A minibinder against an XRE family regulator from Roseburia intestinalis

A tyrosine on a helix near the C-terminus is the landmark of this site, with several binder side chains gathered around it. The target is an XRE family transcriptional regulator from Roseburia intestinalis, possibly just one domain, and the binder has 73 residues. Everything here, structures and binding outcomes alike, comes from computation rather than experiment.

Target sequence: MGKITDMNTRALENAENYDDAKLNGLFDAKEFCTELSNLINSKGLKIDEILDHCYISRSYLMDMKNPSKNIQPKRNKILDLCLGINASKEETNTLLRLAHYQPLDSRGENLDRIIIWGLAQKKNNEEIRSKLYEYGYTEFWEQ

Starting binder: LIEEFERLEQEARETRSPEAQIALIRAFLAYHRVQRQMEERGEPPIEENMTPAEKAELQRALDELREKIREAQ

The predicted pose of the binder on its target:
Amino acid sequence: MGKITDMNTRALENAENYDDAKLNGLFDAKEFCTELSNLINSKGLKIDEILDHCYISRSYLMDMKNPSKNIQPKRNKILDLCLGINASKEETNTLLRLAHYQPLDSRGENLDRIIIWGLAQKKNNEEIRSKLYEYGYTEFWEQ
Amino acid sequence: LIEEFERLEQEARETRSPEAQIALIRAFLAYHRVQRQMEERGEPPIEENMTPAEKAELQRALDELREKIREAQ
């Protein structure tokens, strides 16, 4: 019991001192970035192709993809990206969940309702954005 | 060019045409691409700093928008 227990205690003490913030279970950039990278790769998209179909800056997109930044993307930035890559409702909700946001909810904001409607009607990126613009939802380029 | 875009935006809203609104969104995205390219060169994103290729890209999107507006009238 002695020596191995001492080694385990020391390792746990170091882990507690070093990784407590990560163990508190808030935003885990590693899981989000892994899922985002998997999604982008599954759609066969390059960075410039993504940037061409949404309003996200290059620096913001690179920060979203970089787990070392440990930056929680804003909800509207995730939605903007998801529209630009033609993500499904399920794919969008996975990213929202990993970023600790509420999923798309038909009982919530009209922004969410328009996106859900468009995805259910098999509308593309520009068609959904045109409806969002028509109803005054322009949060994708703002605070 | 930008003044023309502003005028076409207003006209597209007034048509209430789905095709014109979609073309408007494509024009917004094209303009954003051109602005991004200028910013990545370290230049202010103003019309005077657009290259001929960038002006052509935006003009092409505006030509399509103009056609969709005309078809809706």

That tyrosine is the target's Tyr133. The binder's first helix reaches it with Glu9 and Arg13, while the second runs past it, over the target's Cys54–Tyr55 loop and on to its Asp52 and Arg58. Each variant is made from the best design so far, the incumbent, and compared with it. Mutations are always in the binder.

The first variant has lysine in place of Arg13, leucine in place of Phe28 and aspartate in place of Glu40. Arg13 hydrogen-bonds to the target's Tyr133, Phe28 lies against that ring, and Glu40 pairs with the target's Arg58. Computed binding holds about level, and the incumbent stays. Lys13 makes no lasting contact, but Leu28 still meets Tyr133 and Asp40 keeps the salt bridge, which may be enough.

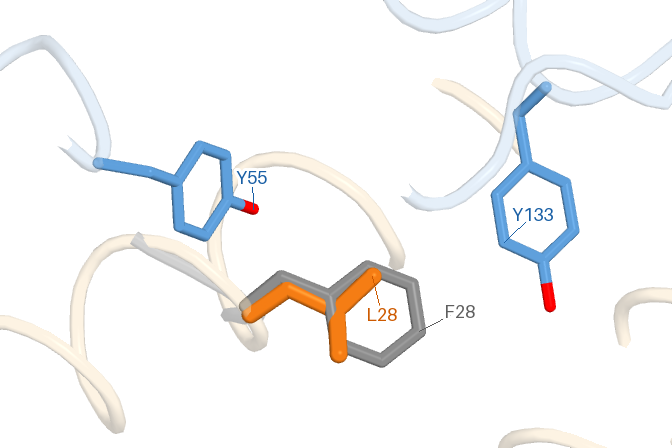
Leucine in place of Phe28 near target Tyr55 and Tyr133, with the old side chain gray, the new one orange and target residues blue. The close-ups each come from a single predicted structure, whose polar contacts are dashed; a bond that most other predictions lack is treated as absent in the text.

Next come asparagine in place of Gln21, histidine in place of Ile22 and threonine in place of Ile25. Gln21 only grazes the target's Ser130 and Glu134, Ile22 rests on its Glu127, and Ile25 sits among its Glu126, Arg129, Ser130 and Tyr133. Computed binding goes down sharply, with no reliable placement of the binder. Trading two greasy side chains for polar ones is a plausible cause, though the mutations cannot be separated.

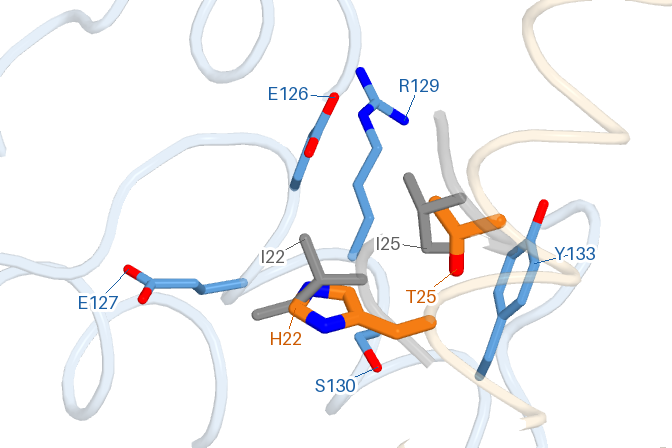
Threonine in place of Ile25 and histidine in place of Ile22, with target Glu126, Glu127, Arg129, Ser130 and Tyr133.

Methionine in place of Arg33 replaces a side chain that lies against the target's Asp52 and hydrogen-bonds to its backbone. Computed binding goes far down, and the docking becomes uncertain. Methionine has length but neither charge nor a hydrogen-bond donor, which this acidic spot probably needs.

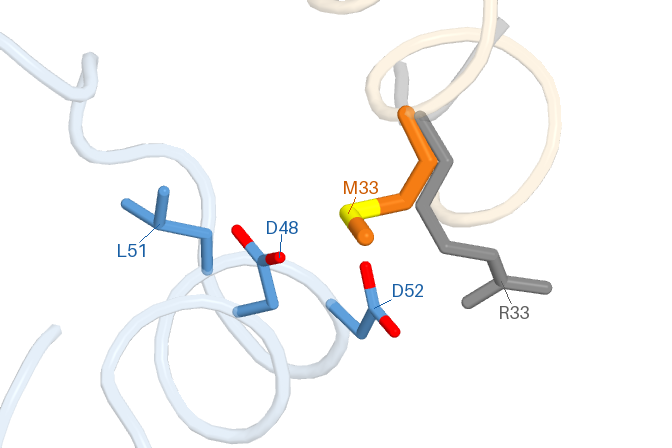
Methionine in place of Arg33, overlaid on the earlier pose beside target Asp48, Leu51 and Asp52.

Another variant combines phenylalanine in place of Leu24, valine in place of Arg26 and lysine in place of Glu40. The originals touch the target's Tyr133, Glu126 and Arg58, respectively. Computed binding goes down, and no dependable pose emerges. Lys40 would face Arg58 with a like charge, but either companion could contribute.

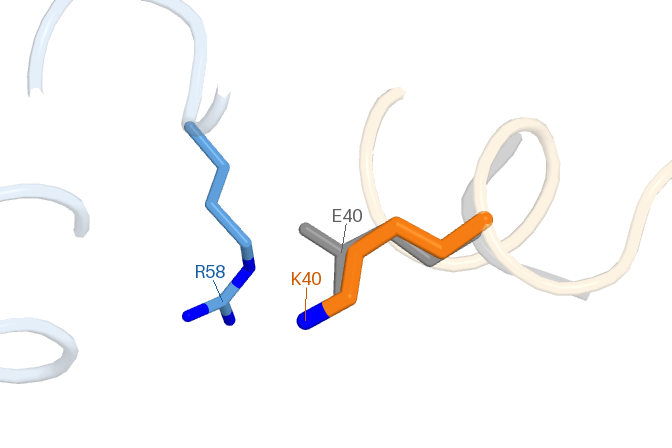
Lysine in place of Glu40, overlaid on the earlier pose beside target Arg58.

Lysine in place of Arg33 and tyrosine in place of Glu40 alter the partners of the target's Asp52 and Arg58. Down goes computed binding, by a wide margin, leaving the pose unresolved. Positive charge at 33 does not rescue this pair: either arginine's own hydrogen-bonding geometry matters, or losing the acid at 40 is costly, or both.

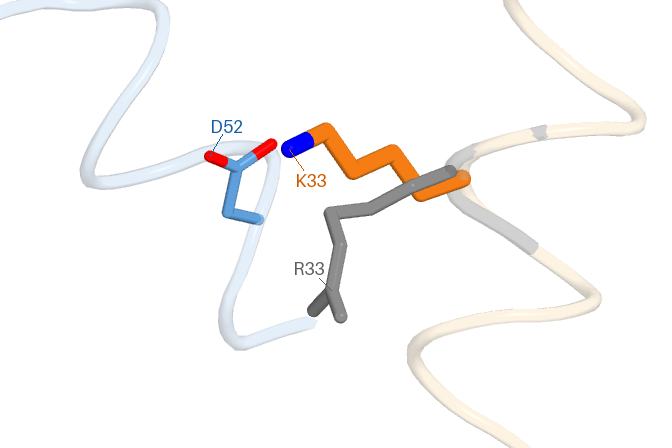
Lysine in place of Arg33, overlaid on the earlier pose beside target Asp52.

Leucine in place of Gln21 changes only the residue that brushes the target's Ser130 and Glu134. Computed binding goes up sharply, and this variant becomes the incumbent. Leu21 nestles against the target's Tyr133 and Glu134, probably giving the aromatic ring nonpolar cover that glutamine did not provide.

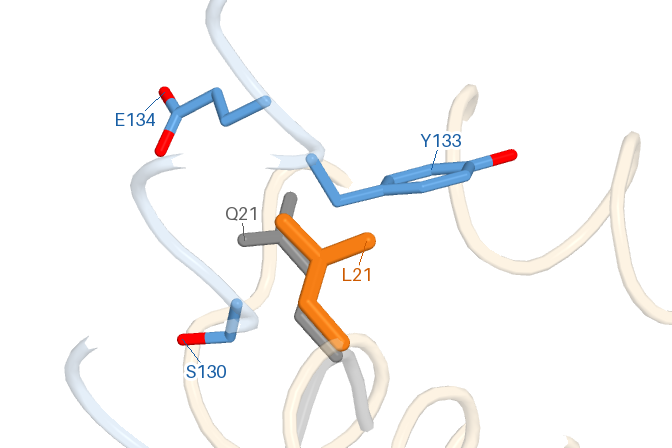
Leucine in place of Gln21, with target Ser130, Tyr133 and Glu134.

Arginine in place of Leu21 is then paired with isoleucine in place of Arg26. Leu21 covers the target's Tyr133 and Glu134, and Arg26 now forms a salt bridge with its Glu126. Computed binding goes down steeply, without a credible pose. Arginine might seem suited to Glu134, but the variant gives up both leucine's packing and an existing ion pair, and either loss could matter.

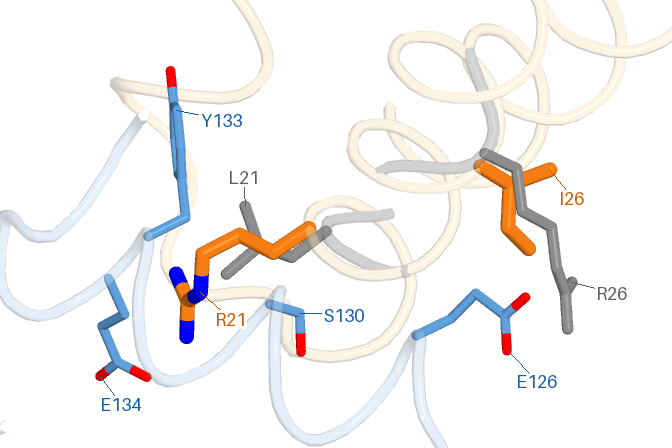
Arginine in place of Leu21 and isoleucine in place of Arg26, with target Glu126, Ser130, Tyr133 and Glu134.

The next variant carries lysine in place of Arg13, isoleucine in place of Leu29 and valine in place of Glu40. Arg13 bonds to the target's Tyr133, Leu29 rests on its Cys54 and Tyr55, and Glu40 pairs with its Arg58. Computed binding goes a long way down, and the binder's position is unclear. Since Lys13 was tolerated earlier, suspicion falls on the lost acid and on the two beta-branched residues, which suit a helix less well.

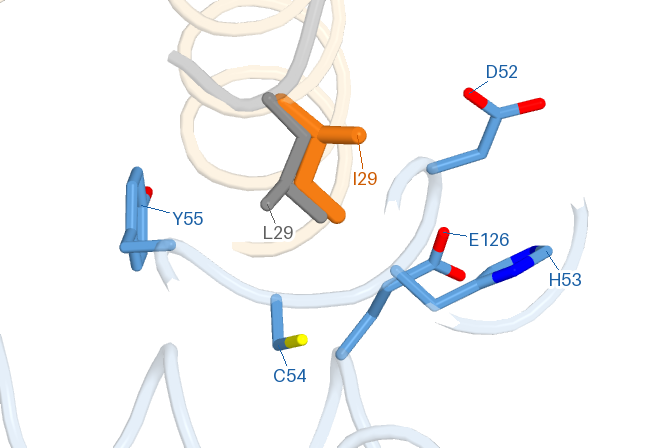
Isoleucine in place of Leu29, overlaid on the earlier pose with target Asp52, His53, Cys54, Tyr55 and Glu126.

Phenylalanine in place of Glu9 comes with asparagine in place of Arg36 and glycine in place of Glu40. Glu9 hydrogen-bonds to the target's Tyr133. Arg36 leans on the target's Leu51 and pairs with its Asp52, close to its like-charged Arg58, the partner of Glu40. Computed binding goes down heavily, with no trustworthy complex. Any relief of that repulsion is presumably outweighed by the polar contacts given up.

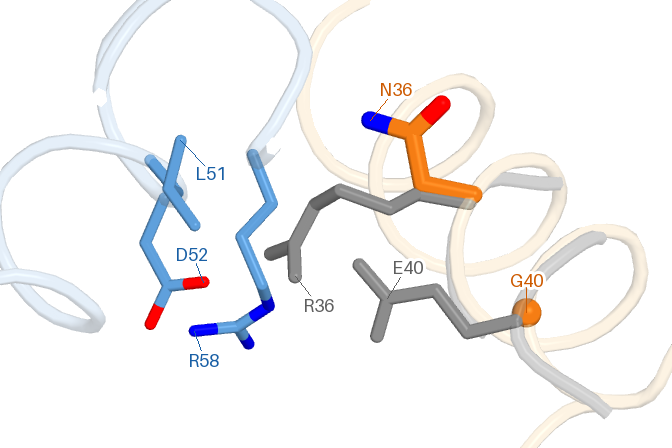
Asparagine in place of Arg36 and glycine in place of Glu40, overlaid on the earlier pose with target Leu51, Asp52 and Arg58.

Lysine in place of Leu24 changes one neighbor of the target's Tyr133. This alone sends computed binding far down and leaves the pose in doubt. A charge is probably hard to accommodate in the nonpolar pocket around the ring.

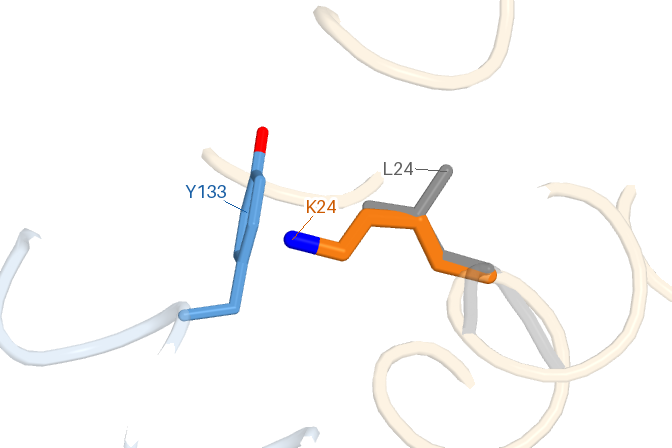
Lysine in place of Leu24, overlaid on the earlier pose beside target Tyr133.

Alanine in place of Val34 affects a second-helix position with no persistent target contact. Computed binding goes up, making this the incumbent. Ala34 makes no such contact either, so the interface does not explain the gain; alanine's greater preference for helices is one possibility.

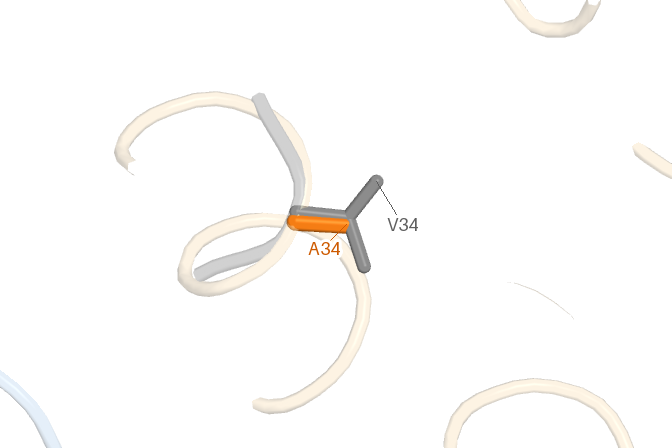
Alanine in place of Val34, with no target residue close enough to draw.

Isoleucine in place of Arg13, glutamate in place of Ile25 and tyrosine in place of Leu29 arrive together. Arg13 bonds to the target's Tyr133, Ile25 contacts its Glu126, Arg129 and Ser130, and Leu29 meets its Cys54 and Tyr55. Computed binding goes down markedly, and no convincing pose remains. Glu25 would put an acid into a packed spot beside the target's Glu126, a likely problem, though the three effects are entangled.

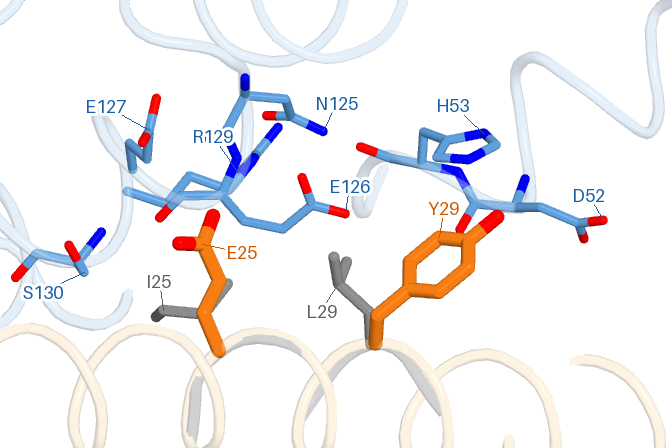
Glutamate in place of Ile25 and tyrosine in place of Leu29, overlaid on the earlier pose with target residues including Asp52, His53, Glu126 and Arg129.

Now take phenylalanine in place of Leu29, leucine in place of Gln37 and serine in place of Ile46. Only Leu29 has steady target contacts, with Cys54 and Tyr55. Computed binding goes up, and the variant takes over as incumbent. Phe29 keeps those contacts and reaches the target's His53 and Arg129, while Leu37 and the loop residue Ser46 stay clear. The binder's Phe28 picks up the target's Tyr55, and Arg33 trades its packing and backbone bond at the target's Asp52 for a salt bridge. A ring spanning both halves of the site is an attractive explanation, but it is not tested alone.

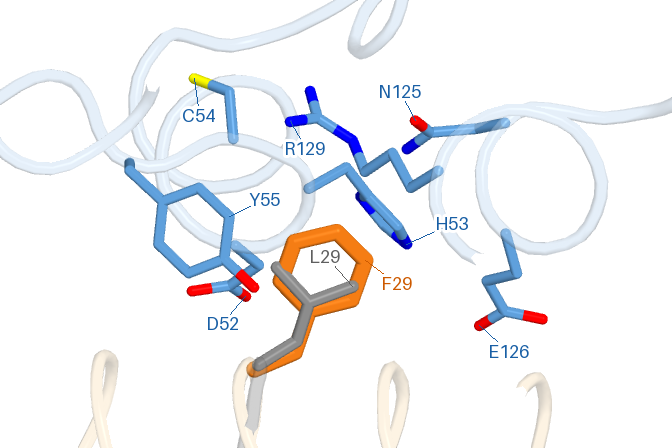
Phenylalanine in place of Leu29, with target residues including His53, Cys54, Tyr55 and Arg129.

Leucine in place of Phe28, leucine in place of Phe29 and lysine in place of Glu40 follow. Phe28 touches the target's Tyr55 and Tyr133, Phe29 spans its His53–Tyr55 stretch and Arg129, and Glu40 pairs with its Arg58. Computed binding goes down a great deal. Leu28 loses Tyr133, Leu29 loses Cys54 and Arg129, and Lys40 finds no steady partner. The binder's His32 and Arg33 gain backbone hydrogen bonds to the target's Cys54 and Asp52, apparently too little compensation. Both leucines were workable earlier, so the charge reversal is a serious suspect alongside the reduced packing.

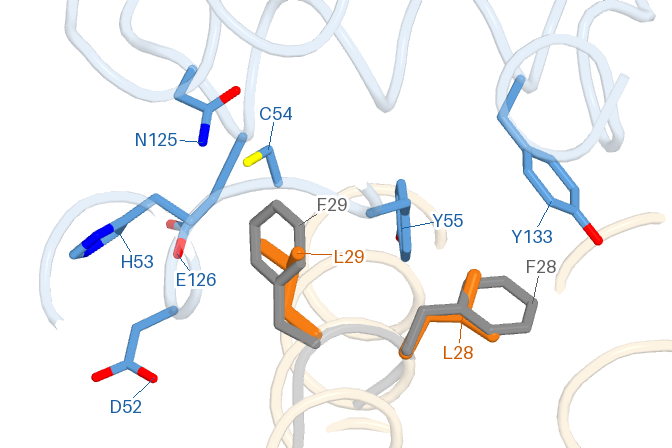
Leucine in place of both Phe28 and Phe29, with target residues including His53, Cys54, Tyr55 and Tyr133.

Valine in place of Ile22 shortens the side chain resting on the target's Glu127. Computed binding is essentially unchanged, so the incumbent is kept. Val22 touches the target's Glu126 and Glu127, while the binder's Arg26 loses its salt bridge to Glu126. These shifts may offset each other, or both may be minor.

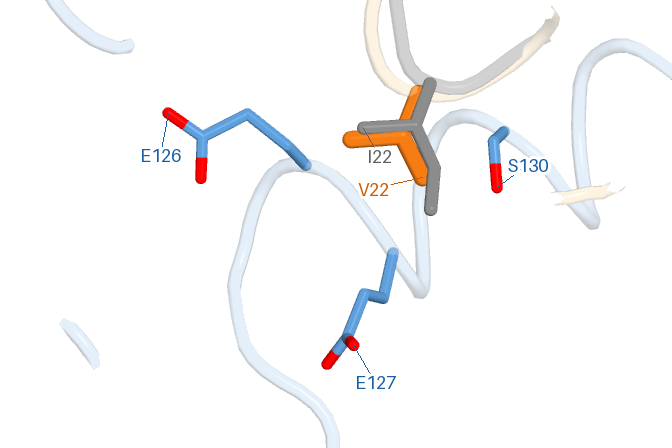
Valine in place of Ile22, with target Glu126, Glu127 and Ser130.

Leucine in place of Ile2 and glutamate in place of Ala53 change the binder's first and third helices, at positions without stable target contacts. Computed binding goes up, and both mutations are kept. Neither new residue engages the target, and Phe28 and Glu40 actually lose packing against its Tyr55 and Arg58, although the salt bridge to Arg58 survives. The contacts do not account for this gain.

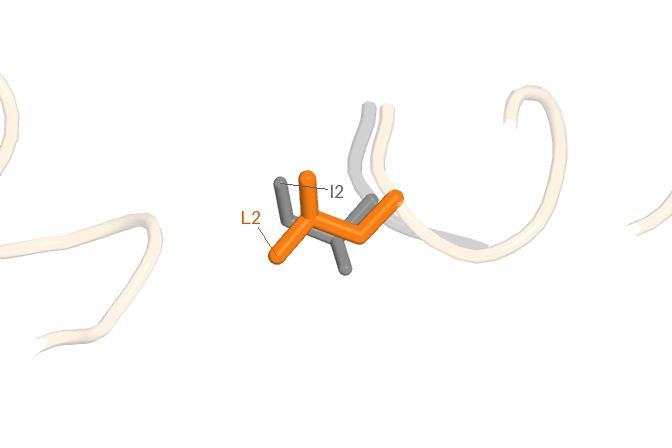
Leucine in place of Ile2, with no target residue close enough to draw.

That variant is the best overall, carrying Leu2, Leu21, Phe29, Ala34, Leu37, Ser46 and Glu53. Its computed binding is far above the start's, and its interface is predicted with confidence.

Final binder: LLEEFERLEQEARETRSPEALIALIRAFFAYHRAQRLMEERGEPPSEENMTPEEKAELQRALDELREKIREAQ

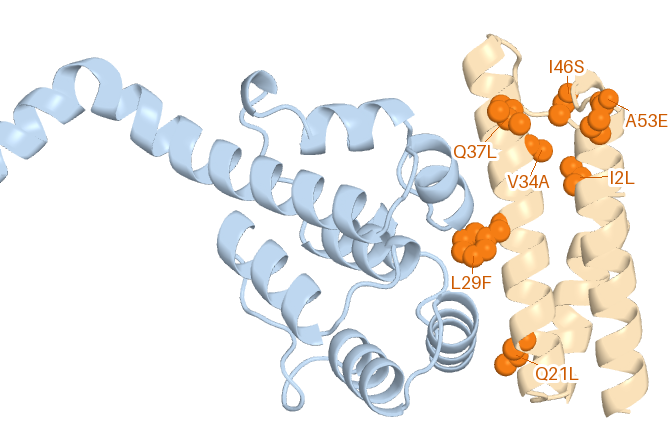
The final complex, with the target pale blue, the binder pale orange and side chains that differ from the start as orange spheres.

The predictions favor a binder that surrounds the target's Tyr133 with nonpolar side chains, above all leucines at 21 and 24, supported by Phe28 and by hydrogen bonds from Glu9 and Arg13, the latter apparently dispensable. They favor a small hydrophobic residue at 22, isoleucine at 25, and phenylalanine at 29 reaching from the target's Tyr55 loop to its Arg129. Around this core they favor matched charges: binder Arg26 by target Glu126, binder Arg33 and Arg36 by target Asp52, and an acid at 40 facing target Arg58. The clearest things to avoid are lysine at 24 and methionine at 33. Polar residues at 25, arginine at 21 and loss of the acid at 40 also accompany lower predicted binding, though only ever alongside other mutations.